# Fitting a nanobody to a phage adaptor protein

How does a binder grip a surface where polar groups, which give up water reluctantly, sit beside greasy side chains? That was the problem posed by a putative phage head-tail adaptor from Clostridium, whose site combined exposed backbone, charged residues and a hydrophobic patch.

The target sequence: MDNLSRRLKNKIEVWGMTQCKNELGEVDYEEGKIKYIWAEIKCVTGSVKATTGDIIQVDMKYKFTIRSNSLKELRNDMFFKYKGQKYSIDYSIPNFKYKDSIEIYCTLEDVK

The starting nanobody: EVQLVESGGGLVQAGGSLRLSCVASGIDVDLVQMAWYRQPPGNERDWVATIGGRGTAYADSVKGRFTVSRDNAKNTLYLQMNSLEPEDTATYYCWDMWNSIWGQGTLVTVSS

This is the structural model for those sequences.
Amino acid sequence: MDNLSRRLKNKIEVWGMTQCKNELGEVDYEEGKIKYIWAEIKCVTGSVKATTGDIIQVDMKYKFTIRSNSLKELRNDMFFKYKGQKYSIDYSIPNFKYKDSIEIYCTLEDVK
Amino acid sequence: EVQLVESGGGLVQAGGSLRLSCVASGIDVDLVQMAWYRQPPGNERDWVATIGGRGTAYADSVKGRFTVSRDNAKNTLYLQMNSLEPEDTATYYCWDMWNSIWGQGTLVTVSS
Repeated sequence: MDNLSRRLKNKIEVWGMTQCKNELGEVDYEEGKIKYIWAEIKCVTGSVKATTGDIIQVDMKYKFTIRSNSLKELRNDMFFKYKGQKYSIDYSIPNFKYKDSIEIYCTLEDVK
Repeated sequence: EVQLVESGGGLVQAGGSLRLSCVASGIDVDLVQMAWYRQPPGNERDWVATIGGRGTAYADSVKGRFTVSRDNAKNTLYLQMNSLEPEDTATYYCWDMWNSIWGQGTLVTVSS
């Protein structure tokens, strides 16, 4: 049996749209850090295939595993940051071995 | 309050097709992680497919035959099931992965 707590070694940032004010004092929205969570991060390079079998697309893909309770929601406009790199969220699936965790598949975005 | 209502199930011959619908209220299907699960008679619920903001994923048993999609204007999640086999007989549920809300499900029966 895997030790989930031992696998969740990386502290990552959860980012999304947060309310702010523009130069005119009007309500606006910008990207901001929502919270920190703990995750296991694994590279999944070359594992994504087209569902129809026509085209194989290989991107820099990463699997983030988190405890089911560490986030109340995961909106499609959220993203992760870790060690200065931004990870876009593609989709999530439940962990079939352990129901106390969720696997979130992300794409590493270009860095400057 | 989140509510999920599945429909479109029925009796179909092997090799046939069905399109299931899941009408959501209380959430926007394009902003959250949505999934289809199925429960074969006498068995546990099994994950079938997930649709996120940037991609989809499928269980190996349905890859190439099932397609998940959504219509944001109708706030509806779809599961197109082609080349149906008797082993696909189950009650199908849509599920908001992060709110753990299940509907009543829709029964699909595939006859030989």

Numbering is sequential along each chain, not by an antibody scheme. All structures and binding effects here were computed rather than measured, so treat them as plausible guesses.

At the outset, the binder's first variable loop, CDR1, hydrogen-bonded to target N76. CDR2 lay along the target strand around D90, and CDR3 reached target L71, L74 and I102. Each design was made from the best so far, which I'll call the working design.

## 1. W98F

We began in CDR3 with W98F, and the prediction was tighter binding. Phenylalanine touched the same target residues as tryptophan: L71, E73, L74 and I102. Elsewhere, binder T50 settled against target S92, and binder G55 lost a backbone hydrogen bond to target D90. Perhaps the smaller ring fitted more comfortably, though the contacts gave no clear explanation. W98F was carried forward.

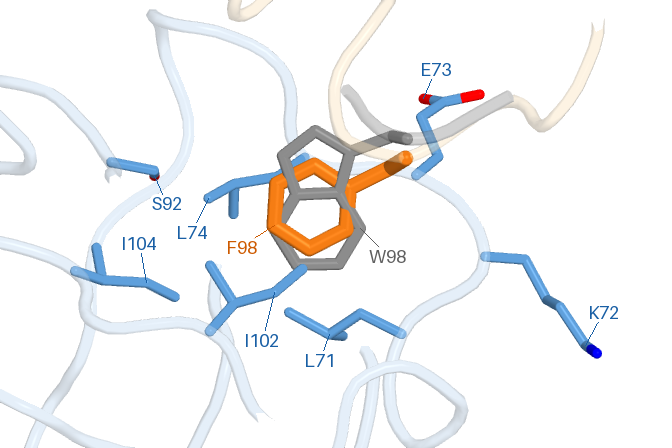
W98F, with the old side chain gray, the new one orange, and target residues including L71, L74 and I102 blue. The close-ups each come from a single predicted structure, whose polar contacts are dashed; only those that persist from model to model count as bonds in the text.

## 2. F98V

Once F98V was introduced, the modelled binding became weaker. Valine kept contact with target E73 but lost L71, L74 and I102. It was still a greasy side chain, but apparently too short to reach its hydrophobic partners. F98 stayed.

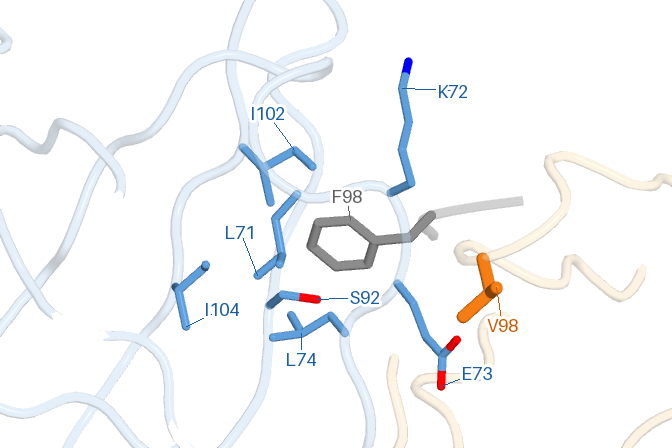
F98V beside target L71, E73, L74 and I102.

## 3. T56P

The takeaway for T56P, in CDR2, was that predicted binding deteriorated. Threonine had only grazed target Y91, and proline made no lasting contact, yet the whole binder shifted. Binder V32 and Q33 lost hydrogen bonds to target N76 and met target R75 and L74 instead. Proline restricts the backbone, so it may have reshaped the loop. The edit was dropped.

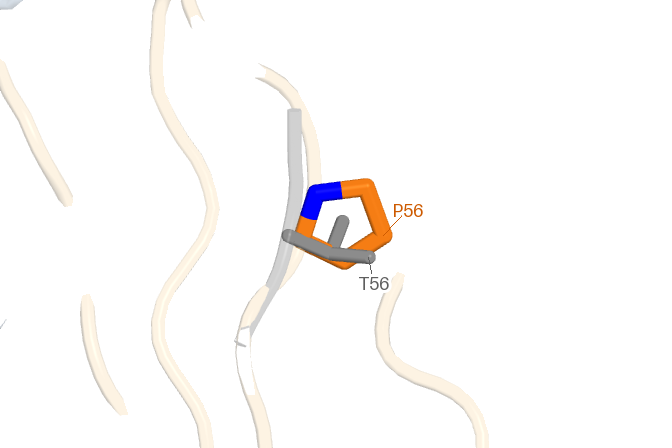
T56P, with the old binder laid onto the new pose and no target residue near enough to draw.

## 4. R54I

According to the prediction, R54I made the binder worse at holding the target. This CDR2 arginine had formed a salt bridge with target E109 and hydrogen bonds to target S88 and the D90 backbone. Isoleucine merely rested against D90. A hydrocarbon was presumably a poor partner for this acidic corner, and R54 remained.

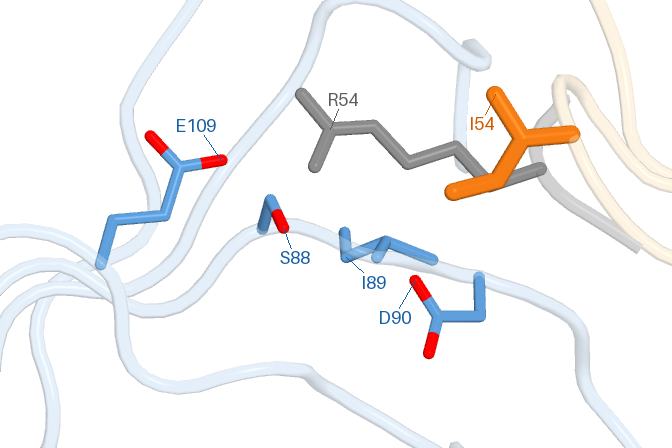
R54I near target S88, I89, D90 and E109.

## 5. G53P

Next came G53P, also in CDR2, and it was expected to bind more tightly than the working design. Glycine had used its backbone to hydrogen-bond with target N76 and D90. Proline gave up those bonds and nestled against target N76, I89 and D90, while binder A57 gained contact with target I93. The added packing, perhaps with a stiffer loop, seemed to outweigh the loss. G53P joined the working design.

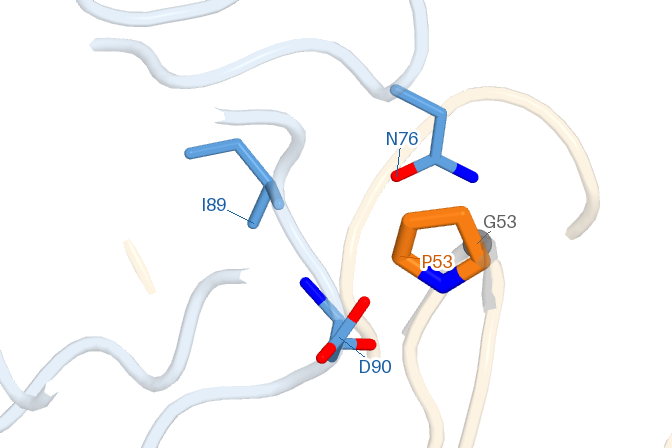
G53P with target N76, I89 and D90.

## 6. G55F/M97S/F98L

With G55F/M97S/F98L in place, predicted binding became far weaker. In CDR2, G55 had just brushed target D90 and Y91. In CDR3, M97 had covered target S92, I93 and P94, and F98 the hydrophobic patch. The variant could not be placed reliably, so there were no new contacts to read. Crowding at 55 or lost packing in CDR3 were both plausible, but no single edit could be blamed. None was kept.

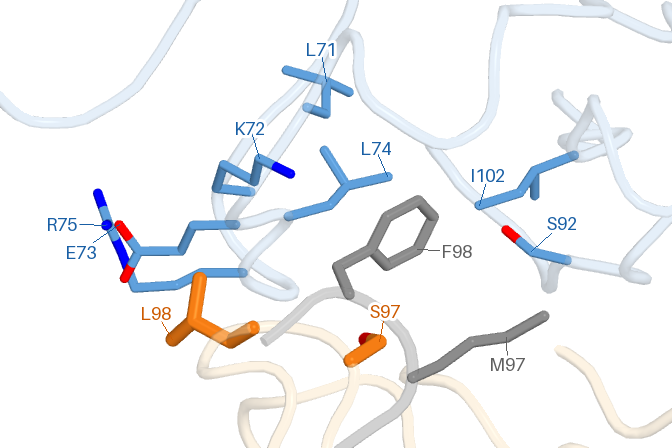
F98L and M97S, laid onto the earlier design's pose, near target L71, L74, S92 and I102.

## 7. V32I

For V32I, in CDR1, the upshot was that computed binding held steady. Valine had skimmed target L74, R75 and N76. Isoleucine made a backbone hydrogen bond to N76, while binder M97 lost touch with target I93. The extra carbon seemed to find little to do, and V32 stayed.

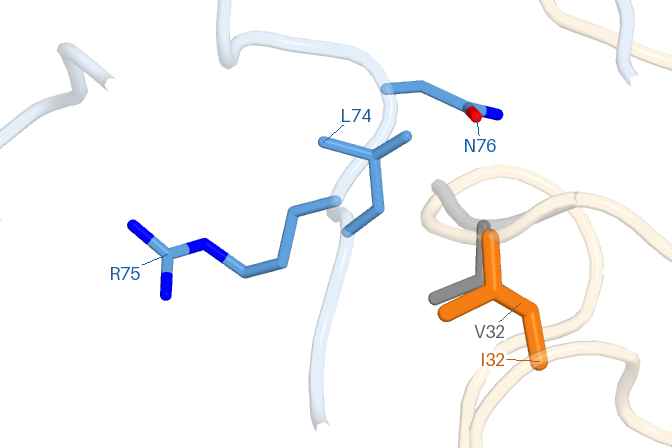
V32I alongside target L74, R75 and N76.

## 8. P53K

The prediction for P53K was a poorer hold on the target. Lysine still touched target N76 and restored the backbone hydrogen bond to D90, but lost proline's packing against I89 and D90. This suggested that the ring was worth more than the recovered bond. P53 was retained.

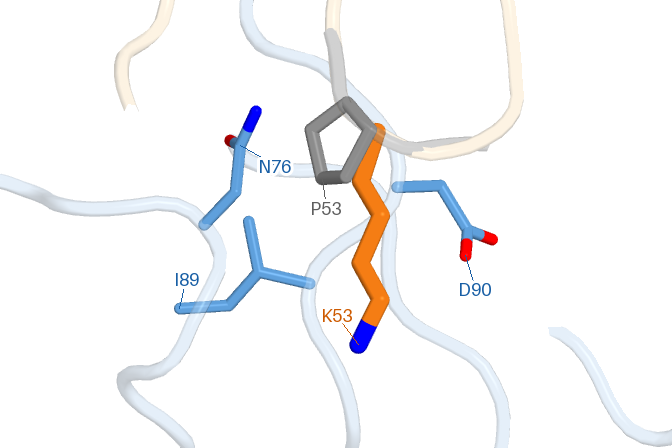
P53K next to target N76, I89 and D90.

## 9. P53I

Then came P53I, predicted to bind far more loosely than the working design. Like lysine, isoleucine touched target N76 and bonded to the D90 backbone without reproducing proline's packing. Binder D30 also lost its hydrogen bond to target N76. Greasiness alone was apparently not enough, and branching close to the backbone may have disturbed the fit. Proline stayed.

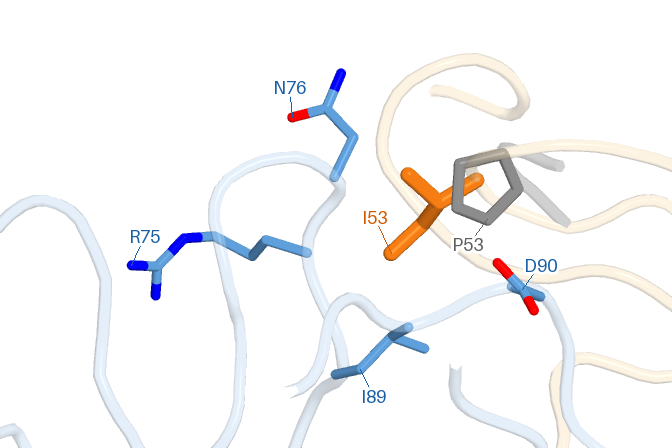
P53I among target R75, N76, I89 and D90.

## 10. D30G/L31M/N99G

Once D30G/L31M/N99G went in, the modelled binding became tighter. Both CDR1 positions kept their backbone hydrogen bonds to target N76, and M31 added packing against target D77. In CDR3, G99 gave up a faint contact with target K72, while neighbouring F98 regained target L71. Methionine's reach may have helped, as might removing a negative charge near D77, but the edits were never tested separately. All three were carried forward.

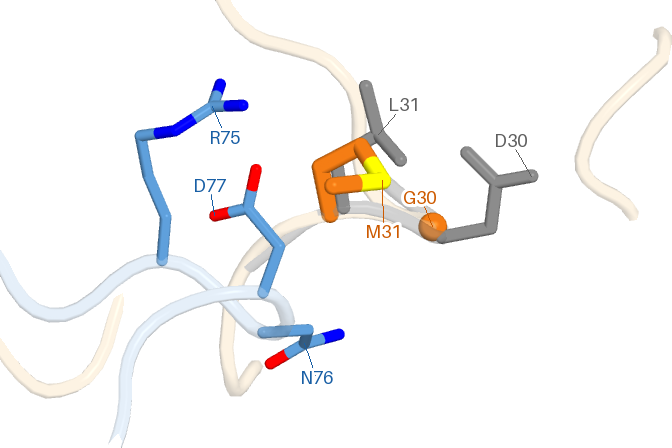
L31M and D30G beside target R75, N76 and D77.

## 11. F98D

The takeaway for F98D was that predicted binding deteriorated sharply. The ring had contacted target L71, E73, L74, S92, I102 and I104. Aspartate exchanged all of that for packing and a backbone hydrogen bond with target K72. Burying a charge among hydrocarbons is costly, which probably explained its retreat from the patch. The working design kept F98.

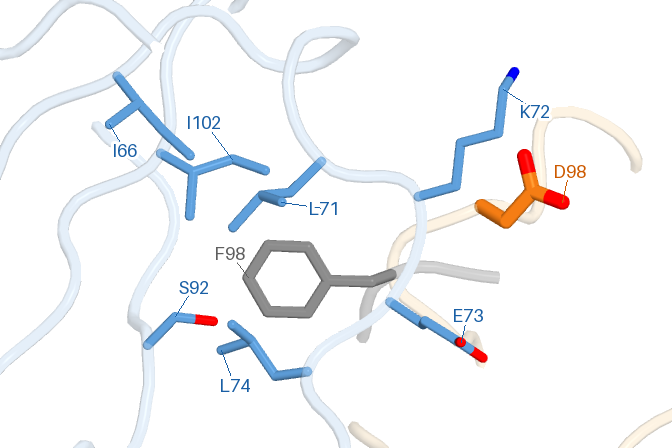
F98D with target residues including L71, K72, L74 and I102.

## 12. G52F

According to the prediction, G52F made the binder much worse at holding the target. This CDR2 glycine had lightly touched target D90 and Y91, and with phenylalanine no trustworthy arrangement of the complex emerged. There may have been no room for a ring, or the loop may have needed glycine's backbone freedom. The edit was discarded.

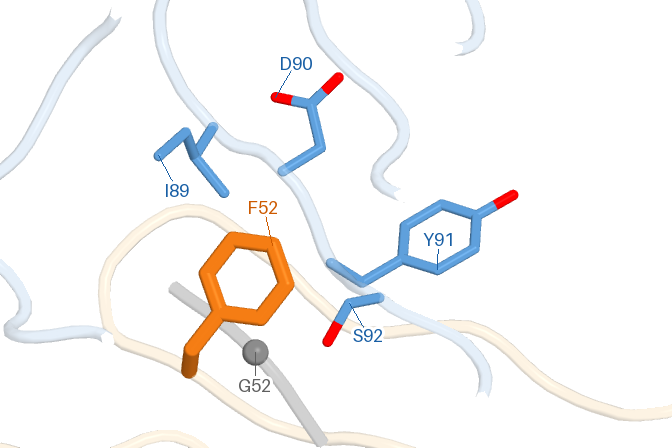
G52F near target I89, D90, Y91 and S92.

## 13. A57L

Further along CDR2 came A57L, expected to bind far more loosely. Leucine lay against target Y91 and I93, just as alanine had, so the contacts did not explain the loss. Offering more hydrocarbon to hydrophobic neighbours had not paid off, and A57 stayed.

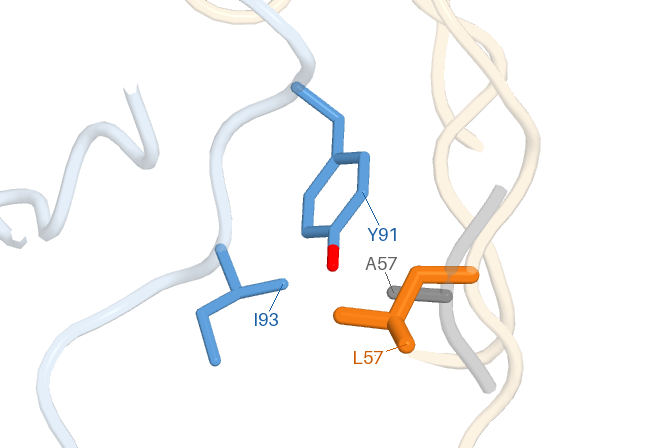
A57L against target Y91 and I93.

## 14. D28T/V32I/M97F

After D28T/V32I/M97F, computed binding was neither tighter nor weaker. In CDR1, position 28 stayed clear of the target and position 32 remained marginal. In CDR3, F97 kept methionine's contacts with target S92 and I93 and added P94 and I102, but binder M31 lost target D77. Gains and losses may have cancelled. None of these edits was adopted.

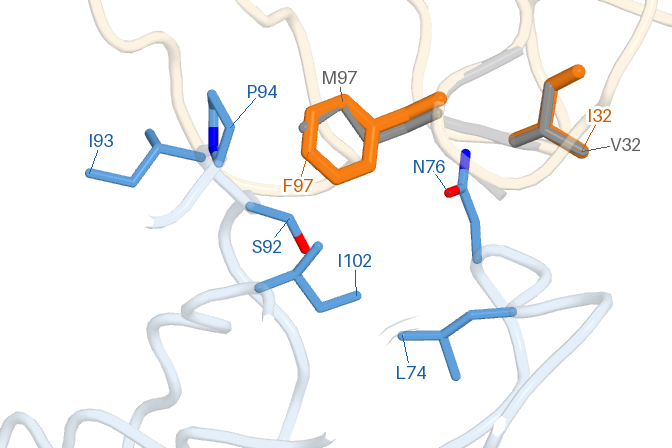
M97F and V32I with target residues including N76, I93, P94 and I102.

## 15. R54K

The message from R54K was that predicted binding held steady. Lysine preserved arginine's backbone hydrogen bond, packing and salt bridge with target D90, and added a hydrogen bond to target S88 and a salt bridge with E109. Set beside R54I, this suggested that positive charge mattered more than which residue supplied it. R54 remained.

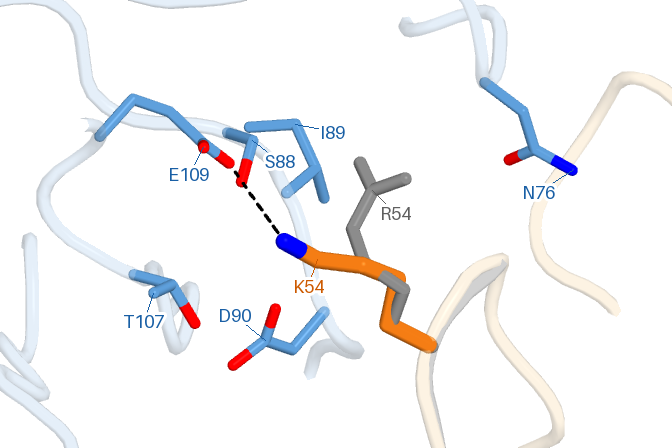
R54K among target residues including S88, D90 and E109.

## 16. A57K

In the prediction, A57K left the binder no better or worse at holding the target. Lysine kept alanine's contacts with target Y91 and I93. Size alone therefore could not explain the leucine result, and perhaps a flexible, unbranched chain adapted where a branched one could not. Alanine was kept.

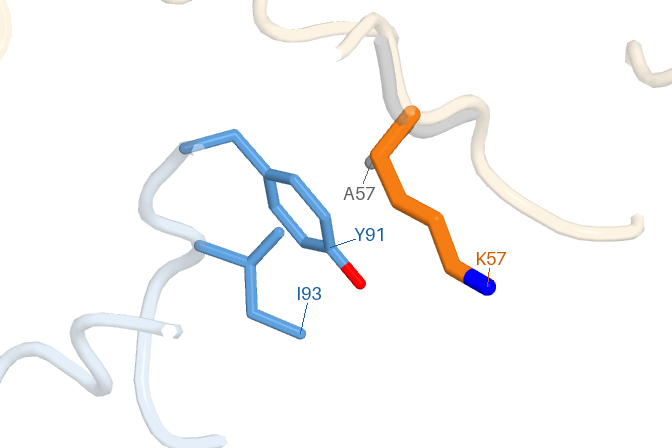
A57K beside target Y91 and I93.

## What this target wants from a binder

The best overall was design 10, carrying D30G/L31M/G53P/W98F/N99G. It was predicted to bind far better than the starting nanobody, with moderate confidence in the modelled interface.

Its sequence: EVQLVESGGGLVQAGGSLRLSCVASGIDVGMVQMAWYRQPPGNERDWVATIGPRGTAYADSVKGRFTVSRDNAKNTLYLQMNSLEPEDTATYYCWDMFGSIWGQGTLVTVSS

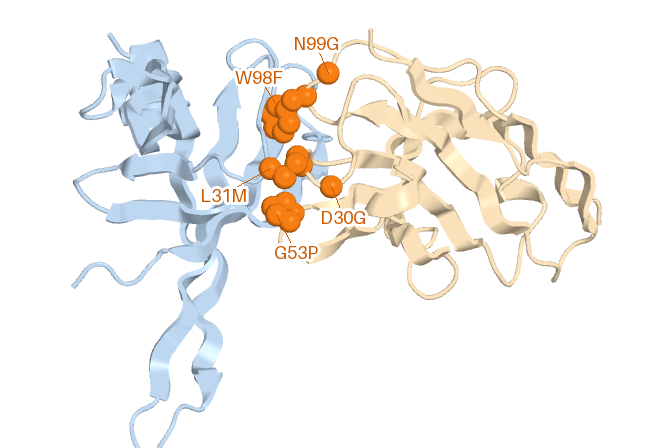
The whole final complex, with the target pale blue, the binder pale orange, and side chains that differ from the start as orange spheres.

The predictions favored phenylalanine at binder position 98, covering target L71, L74, I102 and I104. In CDR2 they favored proline at 53, against target N76, I89 and D90, and a positive side chain at 54, facing D90. Binder G30 and M31 held target N76 through their backbones, and were favored as a group with G99.

Binder position 57 accepted alanine or lysine, and position 97 accepted methionine or, alongside other edits, phenylalanine. Binder Q33 and T50 hydrogen-bonded to target S92, framework W47 covered target I93, P94 and F96, and framework E44 paired with target K99, although these four positions were never varied.

The predictions argued against a short or acidic side chain at binder position 98, lysine or isoleucine at 53, isoleucine at 54, a bulky ring at 52, proline at 56 and leucine at 57. Overall, they favored an aromatic ring on the hydrophobic patch and a compact CDR2 that brought positive charge to the acidic strand.